# Mutating a minibinder against a LytTR family regulator

The target is a LytTR family transcriptional regulator from Oscillatoriales, possibly a single domain of it.

Target sequence: MKGSFAQYAQESSTEIILYYINGNSETFSLPINSQQFQTILPQLLQQPWITFHLIDQTVCISTEKVMKIEIKPPINQMQGEGIFANSQRITPLQRNATR

The site combines helices, strands and loops, and an 88-residue minibinder meets it with two helices and their connecting loop.

Starting binder: SELIRLYKTIQQLYVNFLVGTGNDLNSPEAQAISAKFNEMFRLLFEAGDLGDEDSPEGQRLLRRARAIYERERERVRRLIERLRRARQ

The predicted pose of the binder on its target:
Amino acid sequence: MKGSFAQYAQESSTEIILYYINGNSETFSLPINSQQFQTILPQLLQQPWITFHLIDQTVCISTEKVMKIEIKPPINQMQGEGIFANSQRITPLQRNATR
Amino acid sequence: SELIRLYKTIQQLYVNFLVGTGNDLNSPEAQAISAKFNEMFRLLFEAGDLGDEDSPEGQRLLRRARAIYERERERVRRLIERLRRARQ
Repeated sequence: MKGSFAQYAQESSTEIILYYINGNSETFSLPINSQQFQTILPQLLQQPWITFHLIDQTVCISTEKVMKIEIKPPINQMQGEGIFANSQRITPLQRNATR
Repeated sequence: SELIRLYKTIQQLYVNFLVGTGNDLNSPEAQAISAKFNEMFRLLFEAGDLGDEDSPEGQRLLRRARAIYERERERVRRLIERLRRARQ
């Protein structure tokens, strides 16, 4: 029982990595799956502040100072302008490997 | 299992709460509701750590979480409706 629920809860959570313009980053875990997170993402990005209520503190983060958000596991591939399906990340080492 | 089904149910209410408030959680009522979600999730993880949700203690934790859910379900519904009307 313990292992079954703990695994389900982990598989139904979303990890969010916020990268700040100063080069630092923070990782947060939400008790919702990535499909559920996808539904709130547009509204979240419209807020001037993102608020996380943690066990020992409340963290308020200015969205203006966040340059990138990574979401794990991935959300469903969306459609629209500025959205590119099936993309790959290429590192400088990979680019140079063809020489 | 009853634990997993209750967790799914609470997750859905939580998503409805976040969507309905536009993730603007600064009001005292939104903060109070957020604290209740934290309490419900804590109770469910505690029940999961027991390894036997059918035990007397496991059932006590689930009953407590369900009681909170029923109160917050209505509270969330009223808050969202009030916010929707204010936007008109």

The binder's first helix runs from target Phe5 and Tyr8 past Pro31 to Ile40. Its loop lies by target Gln47, and its second helix touches target His53, Pro31 and Phe5. Nothing here is measured; structures and outcomes alike are computational predictions. Each round mutates the running best, and only improvements carry forward.

## Round 1: G48Q

Q: What would you expect G48Q to do to binding strength, if anything?

A: Probably weaken it. Binder Gly48, in the second helix, only grazes target Phe5, whereas glutamine packs against it. Binder Gln11 also gains contact with target Ile32. These added contacts do not explain the decline.

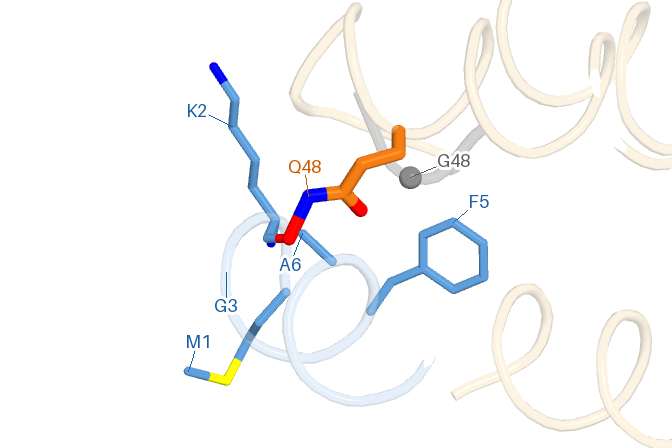
G48Q, with the old side chain gray, the new one orange and target residues, including Phe5 and Ala6, blue. Each close-up shows one of several predicted models, with close polar atoms joined by dashes; a bond that most other predictions lack is treated as absent in the text.

## Round 2: V15Y/N23P

Q: Does binding survive V15Y/N23P intact?

A: Yes, and it is predicted to improve, so both mutations carry forward. In the first helix, binder Tyr15 keeps valine's contact with target Gln36 and trades Ile32 for packing and a hydrogen bond at Thr39. Binder Gln11 picks up target Ile32. In the loop, proline gives up asparagine's contact with target Leu44 and just brushes Gln43 and Gln47. Tyrosine's reach or proline's rigidity could help, but neither is tested alone.

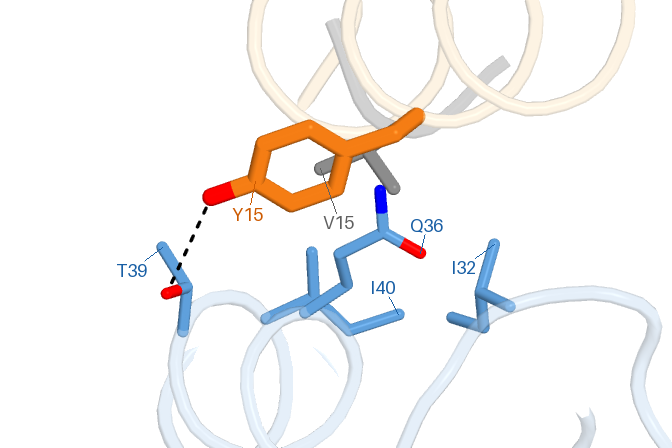
V15Y beside target Ile32, Gln36, Thr39 and Ile40.

## Round 3: K8E

Q: Suppose you might order the K8E variant. Should it bind better or worse than the running best?

A: Worse; predicted binding drops. Like lysine, glutamate at this first-helix position lies against target Tyr8, and it even adds a hydrogen bond. Target Phe5 loses binder Ile4 and gains binder Leu44. The new bond apparently cannot offset the charge reversal or the shifted packing.

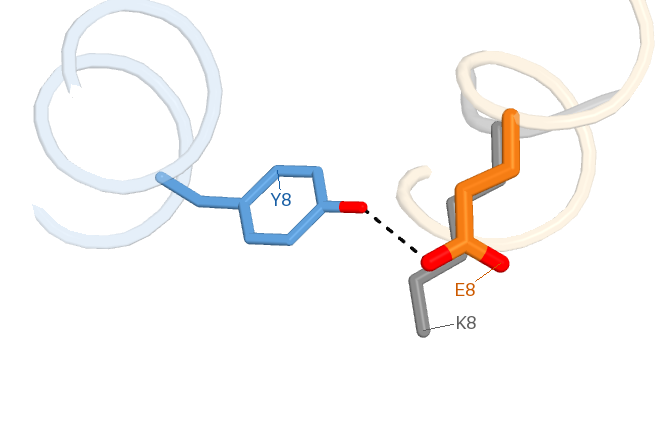
K8E beside target Tyr8.

## Round 4: L3W

Q: What effect, if any, would you expect from L3W?

A: Probably weaker binding. Tryptophan keeps leucine's contact with target Phe5 at the start of the first helix, but binder Ile4 and Tyr7 both lose theirs. The bulky ring may crowd its neighbours away.

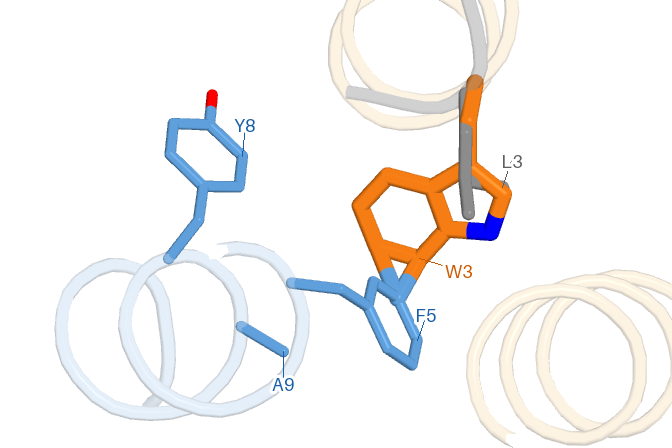
L3W beside target Phe5, Tyr8 and Ala9.

## Round 5: Y14N

Q: Does binding come through Y14N intact?

A: No, it is predicted to weaken greatly. Binder Tyr14, in the first helix, covers target Pro31 and Ile32. The variant cannot be placed reliably on the target, so its contacts are unknown. Asparagine is plausibly too short and polar for this hydrophobic patch.

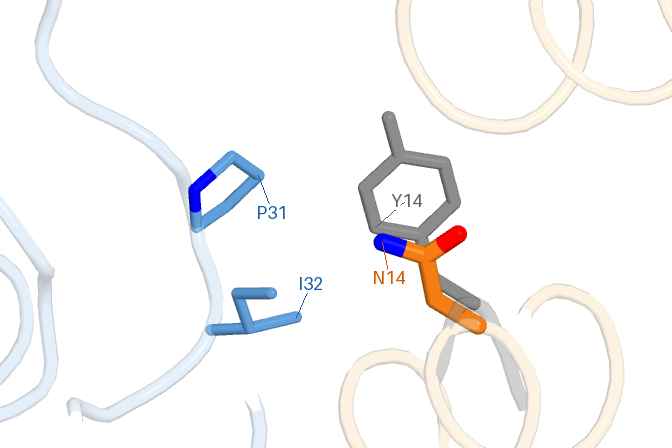
Y14N beside target Pro31 and Ile32.

## Round 6: L3M/Y15H

Q: If you order L3M/Y15H, should you expect better or worse binding?

A: Far worse; predicted binding drops steeply. Methionine keeps leucine's contact with target Phe5. Binder His15 still touches target Gln36 and adds a hydrogen bond to its backbone. It also keeps the bond to target Thr39, but loses tyrosine's packing there. That loss may matter, though either mutation could be responsible.

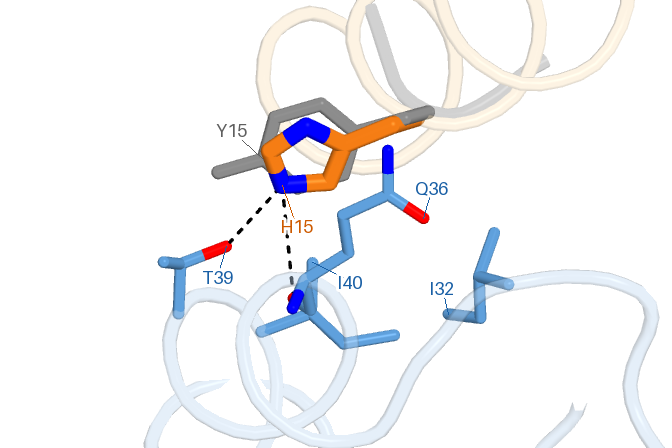
Y15H beside target Gln36 and Thr39.

## Round 7: L25I

Q: What is L25I likely to do to binding, if anything?

A: Probably strengthen it, and the mutation carries forward. Binder Leu25, in the loop, has no lasting target contact, while isoleucine rests against target Gln47. Branching nearer the backbone may position the side chain better, outweighing the contact that binder Gln11 loses with target Ile32.

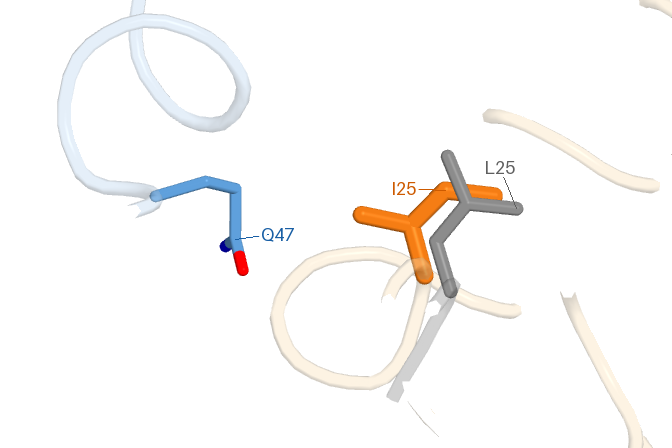
L25I beside target Gln47.

## Round 8: N38T

Q: Does binding survive N38T?

A: Yes, and modelled binding improves, making this the running best. Binder Asn38, in the second helix, hydrogen-bonds to the backbone of target His53 and Leu54. Threonine keeps only the first bond but extends packing from target His53 to Leu54. Binder Pro23 also settles against target Gln43. A hydroxyl paired with a methyl group seems to suit this partly polar surface.

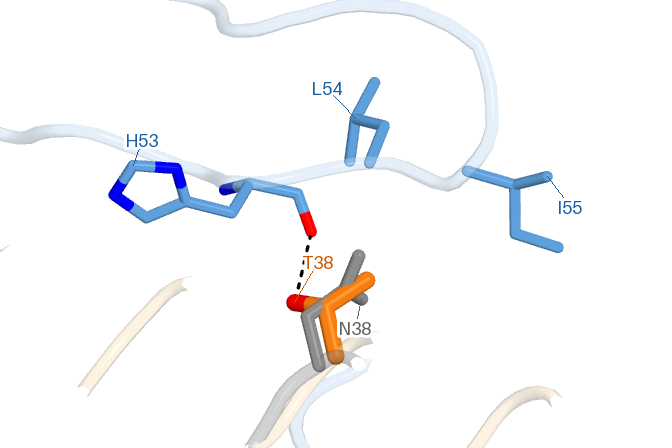
N38T beside target His53, Leu54 and Ile55.

## Round 9: F45M

Q: You are considering ordering F45M. Does it bind better or worse than the running best?

A: Neither; the prediction is about the same, so binder Phe45 stays. This second-helix ring touches target Phe5 and Ala9, while methionine reaches only Phe5. The second contact appears dispensable.

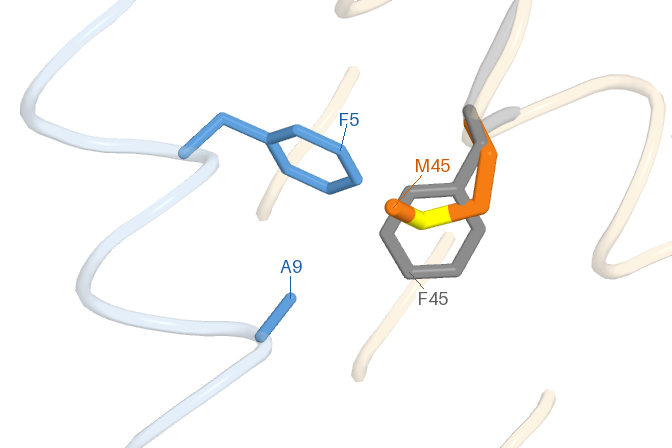
F45M beside target Phe5 and Ala9.

## Round 10: F45L

Q: What would you expect F45L to do to binding?

A: Probably nothing. Leucine likewise holds target Phe5 and lets go of Ala9, suggesting that a hydrophobic side chain serves here without being aromatic.

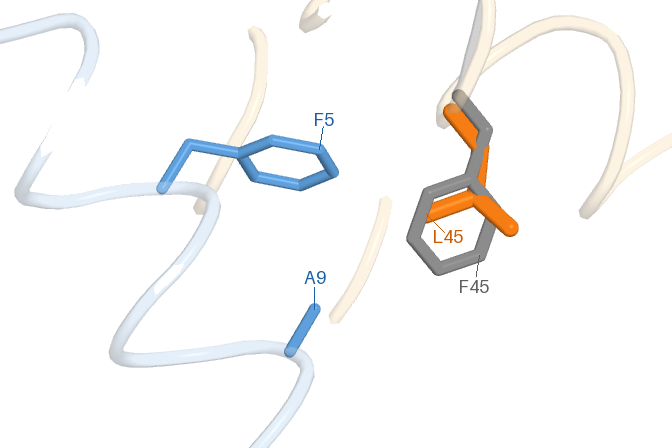
F45L beside target Phe5 and Ala9.

## Round 11: Y7N/T38V

Q: Is binding intact after Y7N/T38V?

A: No, computed binding weakens sharply. Binder Tyr7, in the first helix, spans target Phe5, Tyr8 and Ala9; asparagine misses Ala9. Valine, lacking threonine's hydroxyl, loses the backbone bond to target His53, and contact with Leu54 goes too. Among other shifts, binder Gln11 loses a hydrogen bond to target Tyr8. Both mutations could contribute.

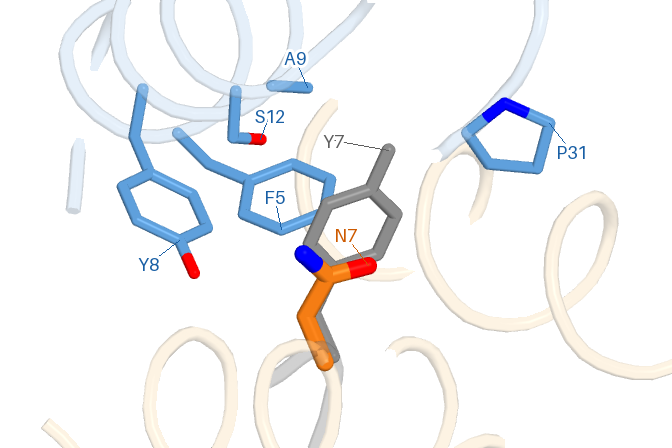
Y7N beside target Phe5, Tyr8 and Ala9.

## Round 12: G48F

Q: Would ordering G48F get you a better or worse binder?

A: Neither; predicted binding is about the same, and glycine stays. Phenylalanine turns a glancing contact into packing against target Phe5 and Ala6. As with glutamine, more contact from this position brings no gain.

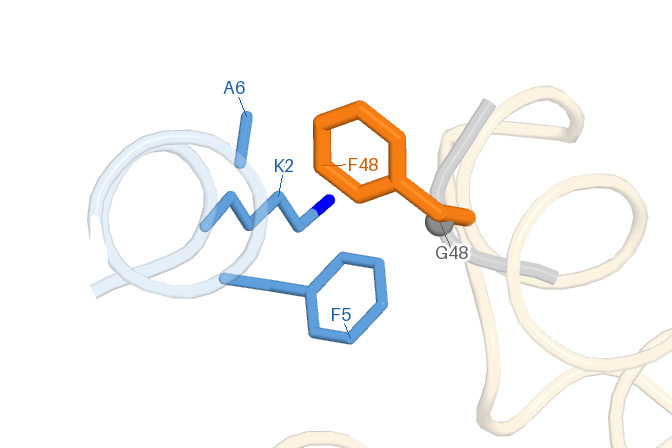
G48F beside target Lys2, Phe5 and Ala6.

## Round 13: Y14D/P23E

Q: How would you expect Y14D/P23E to affect binding, if at all?

A: It probably weakens it severely. Acidic side chains replace binder Tyr14, on target Pro31 and Ile32, and binder Pro23, on target Gln43. No dependable bound arrangement emerges. Losing the ring could suffice, as Y14N suggests, but the share due to P23E is unknown.

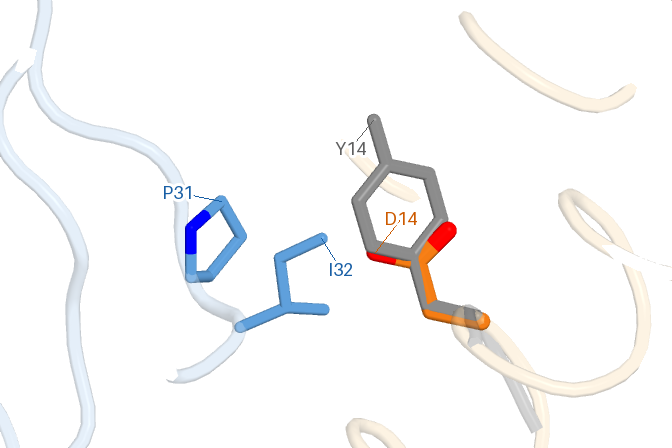
Y14D, laid onto the earlier design's pose, beside target Pro31 and Ile32.

## Round 14: R42A

Q: Does binding survive R42A intact?

A: Yes, it is predicted to be about unchanged, so arginine stays. Alanine still touches target Ile55 from the second helix, and binder Thr38 now joins it. Arginine's long, charged side chain appears unnecessary here.

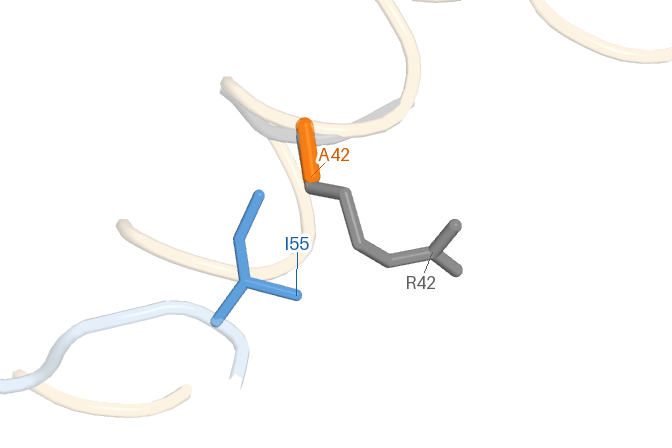
R42A beside target Ile55.

## Round 15: Y7I

Q: Before ordering Y7I, would you rate it better or worse than the running best?

A: Worse; modelled binding drops. Isoleucine keeps target Phe5 and Tyr8 but loses Ala9. Binder Phe45 also leaves target Ala9, and binder Ile4 leaves target Phe5. Tyrosine's broad ring may organize the packing around it.

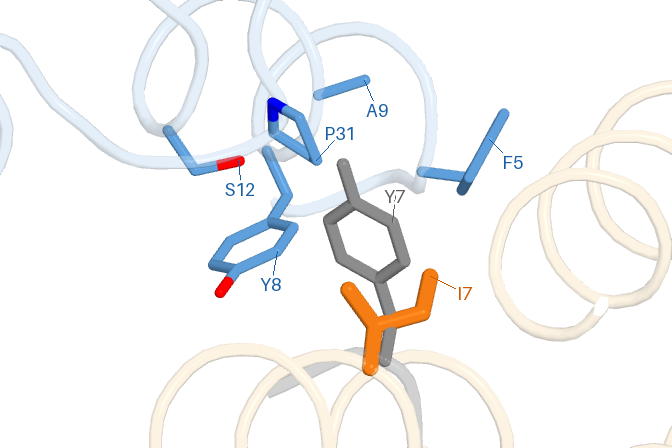
Y7I beside target Phe5, Tyr8 and Ala9.

## Round 16: Y7F/Q31R

Q: What should Y7F/Q31R do to binding strength, if anything?

A: It is expected to weaken it greatly. Phenylalanine preserves tyrosine's packing partners. In the second helix, binder Gln31 touches target Thr51 and hydrogen-bonds to His53, whereas arginine finds no stable partner. Binder Gln11 also loses its bonds to the side chains of target Tyr8 and Ser12. Lost polar contacts are a plausible cause, but the two mutations' effects cannot be separated.

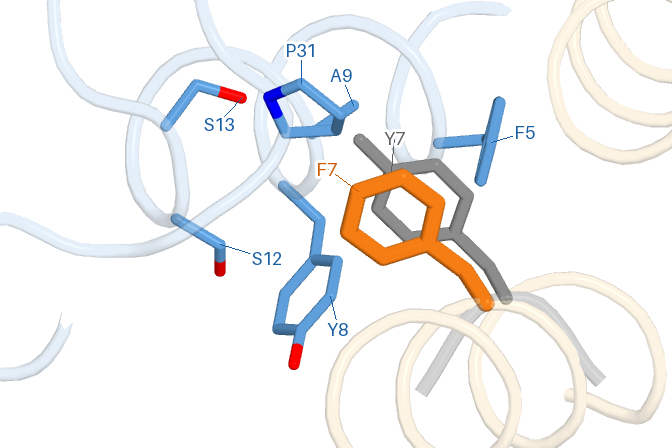
Y7F beside target Phe5, Tyr8, Ala9 and Ser12.

## Round 17: K8A

Q: Does binding withstand K8A?

A: No, it is predicted to weaken sharply. Alanine still touches target Tyr8, but binder Gln11 loses its hydrogen bond to that residue. Farther away, binder Pro23 leaves target Gln43, and binder Asn26 loses its bond to the backbone of target Trp49. Lysine's long chain may help seat the wider interface.

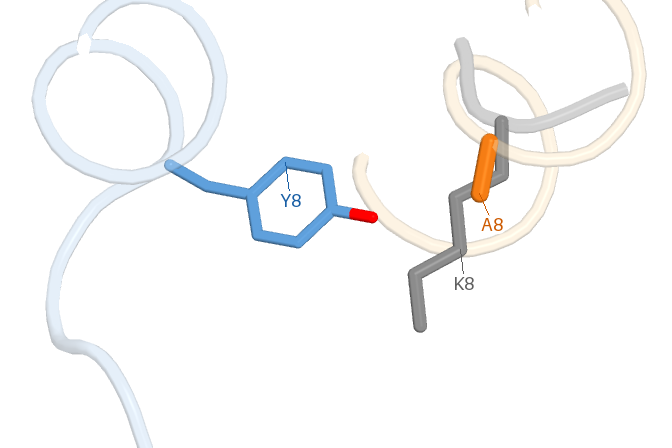
K8A beside target Tyr8.

## Round 18: K8M/I25R

Q: You are deciding whether to order K8M/I25R. Does it bind better or worse?

A: Far worse; computed binding falls steeply. Methionine stays against target Tyr8, while arginine swaps isoleucine's packing at target Gln47 for a hydrogen bond to Gln43. Binder Gln11 loses its bonds to the side chains of target Tyr8 and Ser12, and binder Tyr15 stops packing against target Thr39. New contacts at target Pro31 and Ile32 apparently fail to compensate. Either mutation may be responsible.

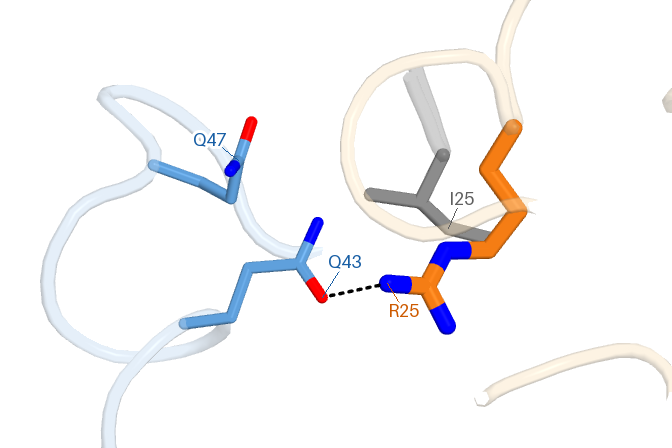
I25R beside target Gln43 and Gln47.

## The final design

The overall best comes from round 8 and carries V15Y/N23P/L25I/N38T. Its predicted binding is far better than the starting design's, and its interface is modelled with confidence.

Final binder: SELIRLYKTIQQLYYNFLVGTGPDINSPEAQAISAKFTEMFRLLFEAGDLGDEDSPEGQRLLRRARAIYERERERVRRLIERLRRARQ

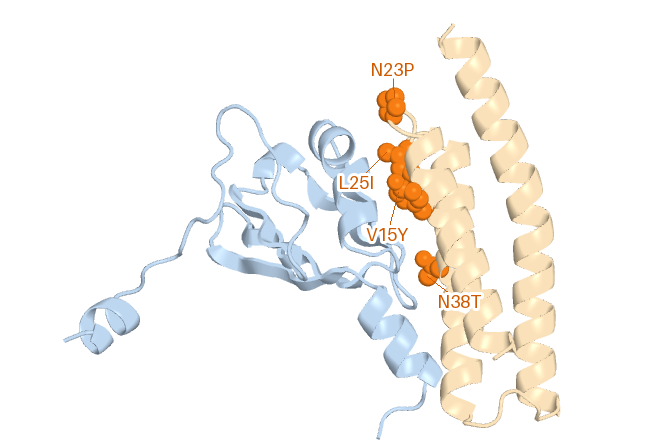
The final complex, with the target pale blue, the binder pale orange and side chains changed from the start as orange spheres.

## What this target wants

In the binder's first helix, the predictions favor aromatic rings: Tyr7 over target Phe5, Tyr8 and Ala9, and especially binder Tyr14 over target Pro31 and Ile32. They favor binder Lys8 against target Tyr8, with binder Gln11 nearby supplying hydrogen bonds. Binder Tyr15, reaching target Thr39, and binder Pro23, on target Gln43, are favored as a pair.

Further along, the predictions favor compact, branched side chains: binder Ile25 against target Gln47, and binder Thr38 bonding and packing at target His53 and Leu54. Binder Gln31 is worth keeping for its bond to target His53, though it is never tested alone. Binder position 42 tolerates alanine, and position 45 accepts methionine or leucine.

The predictions disfavor small polar residues at binder position 14, shrinking position 7, shortening or reversing the charge of position 8, and tryptophan at position 3. Enlarging binder Gly48 adds contact without any predicted benefit, so a new contact is best judged together with its effect on the whole interface.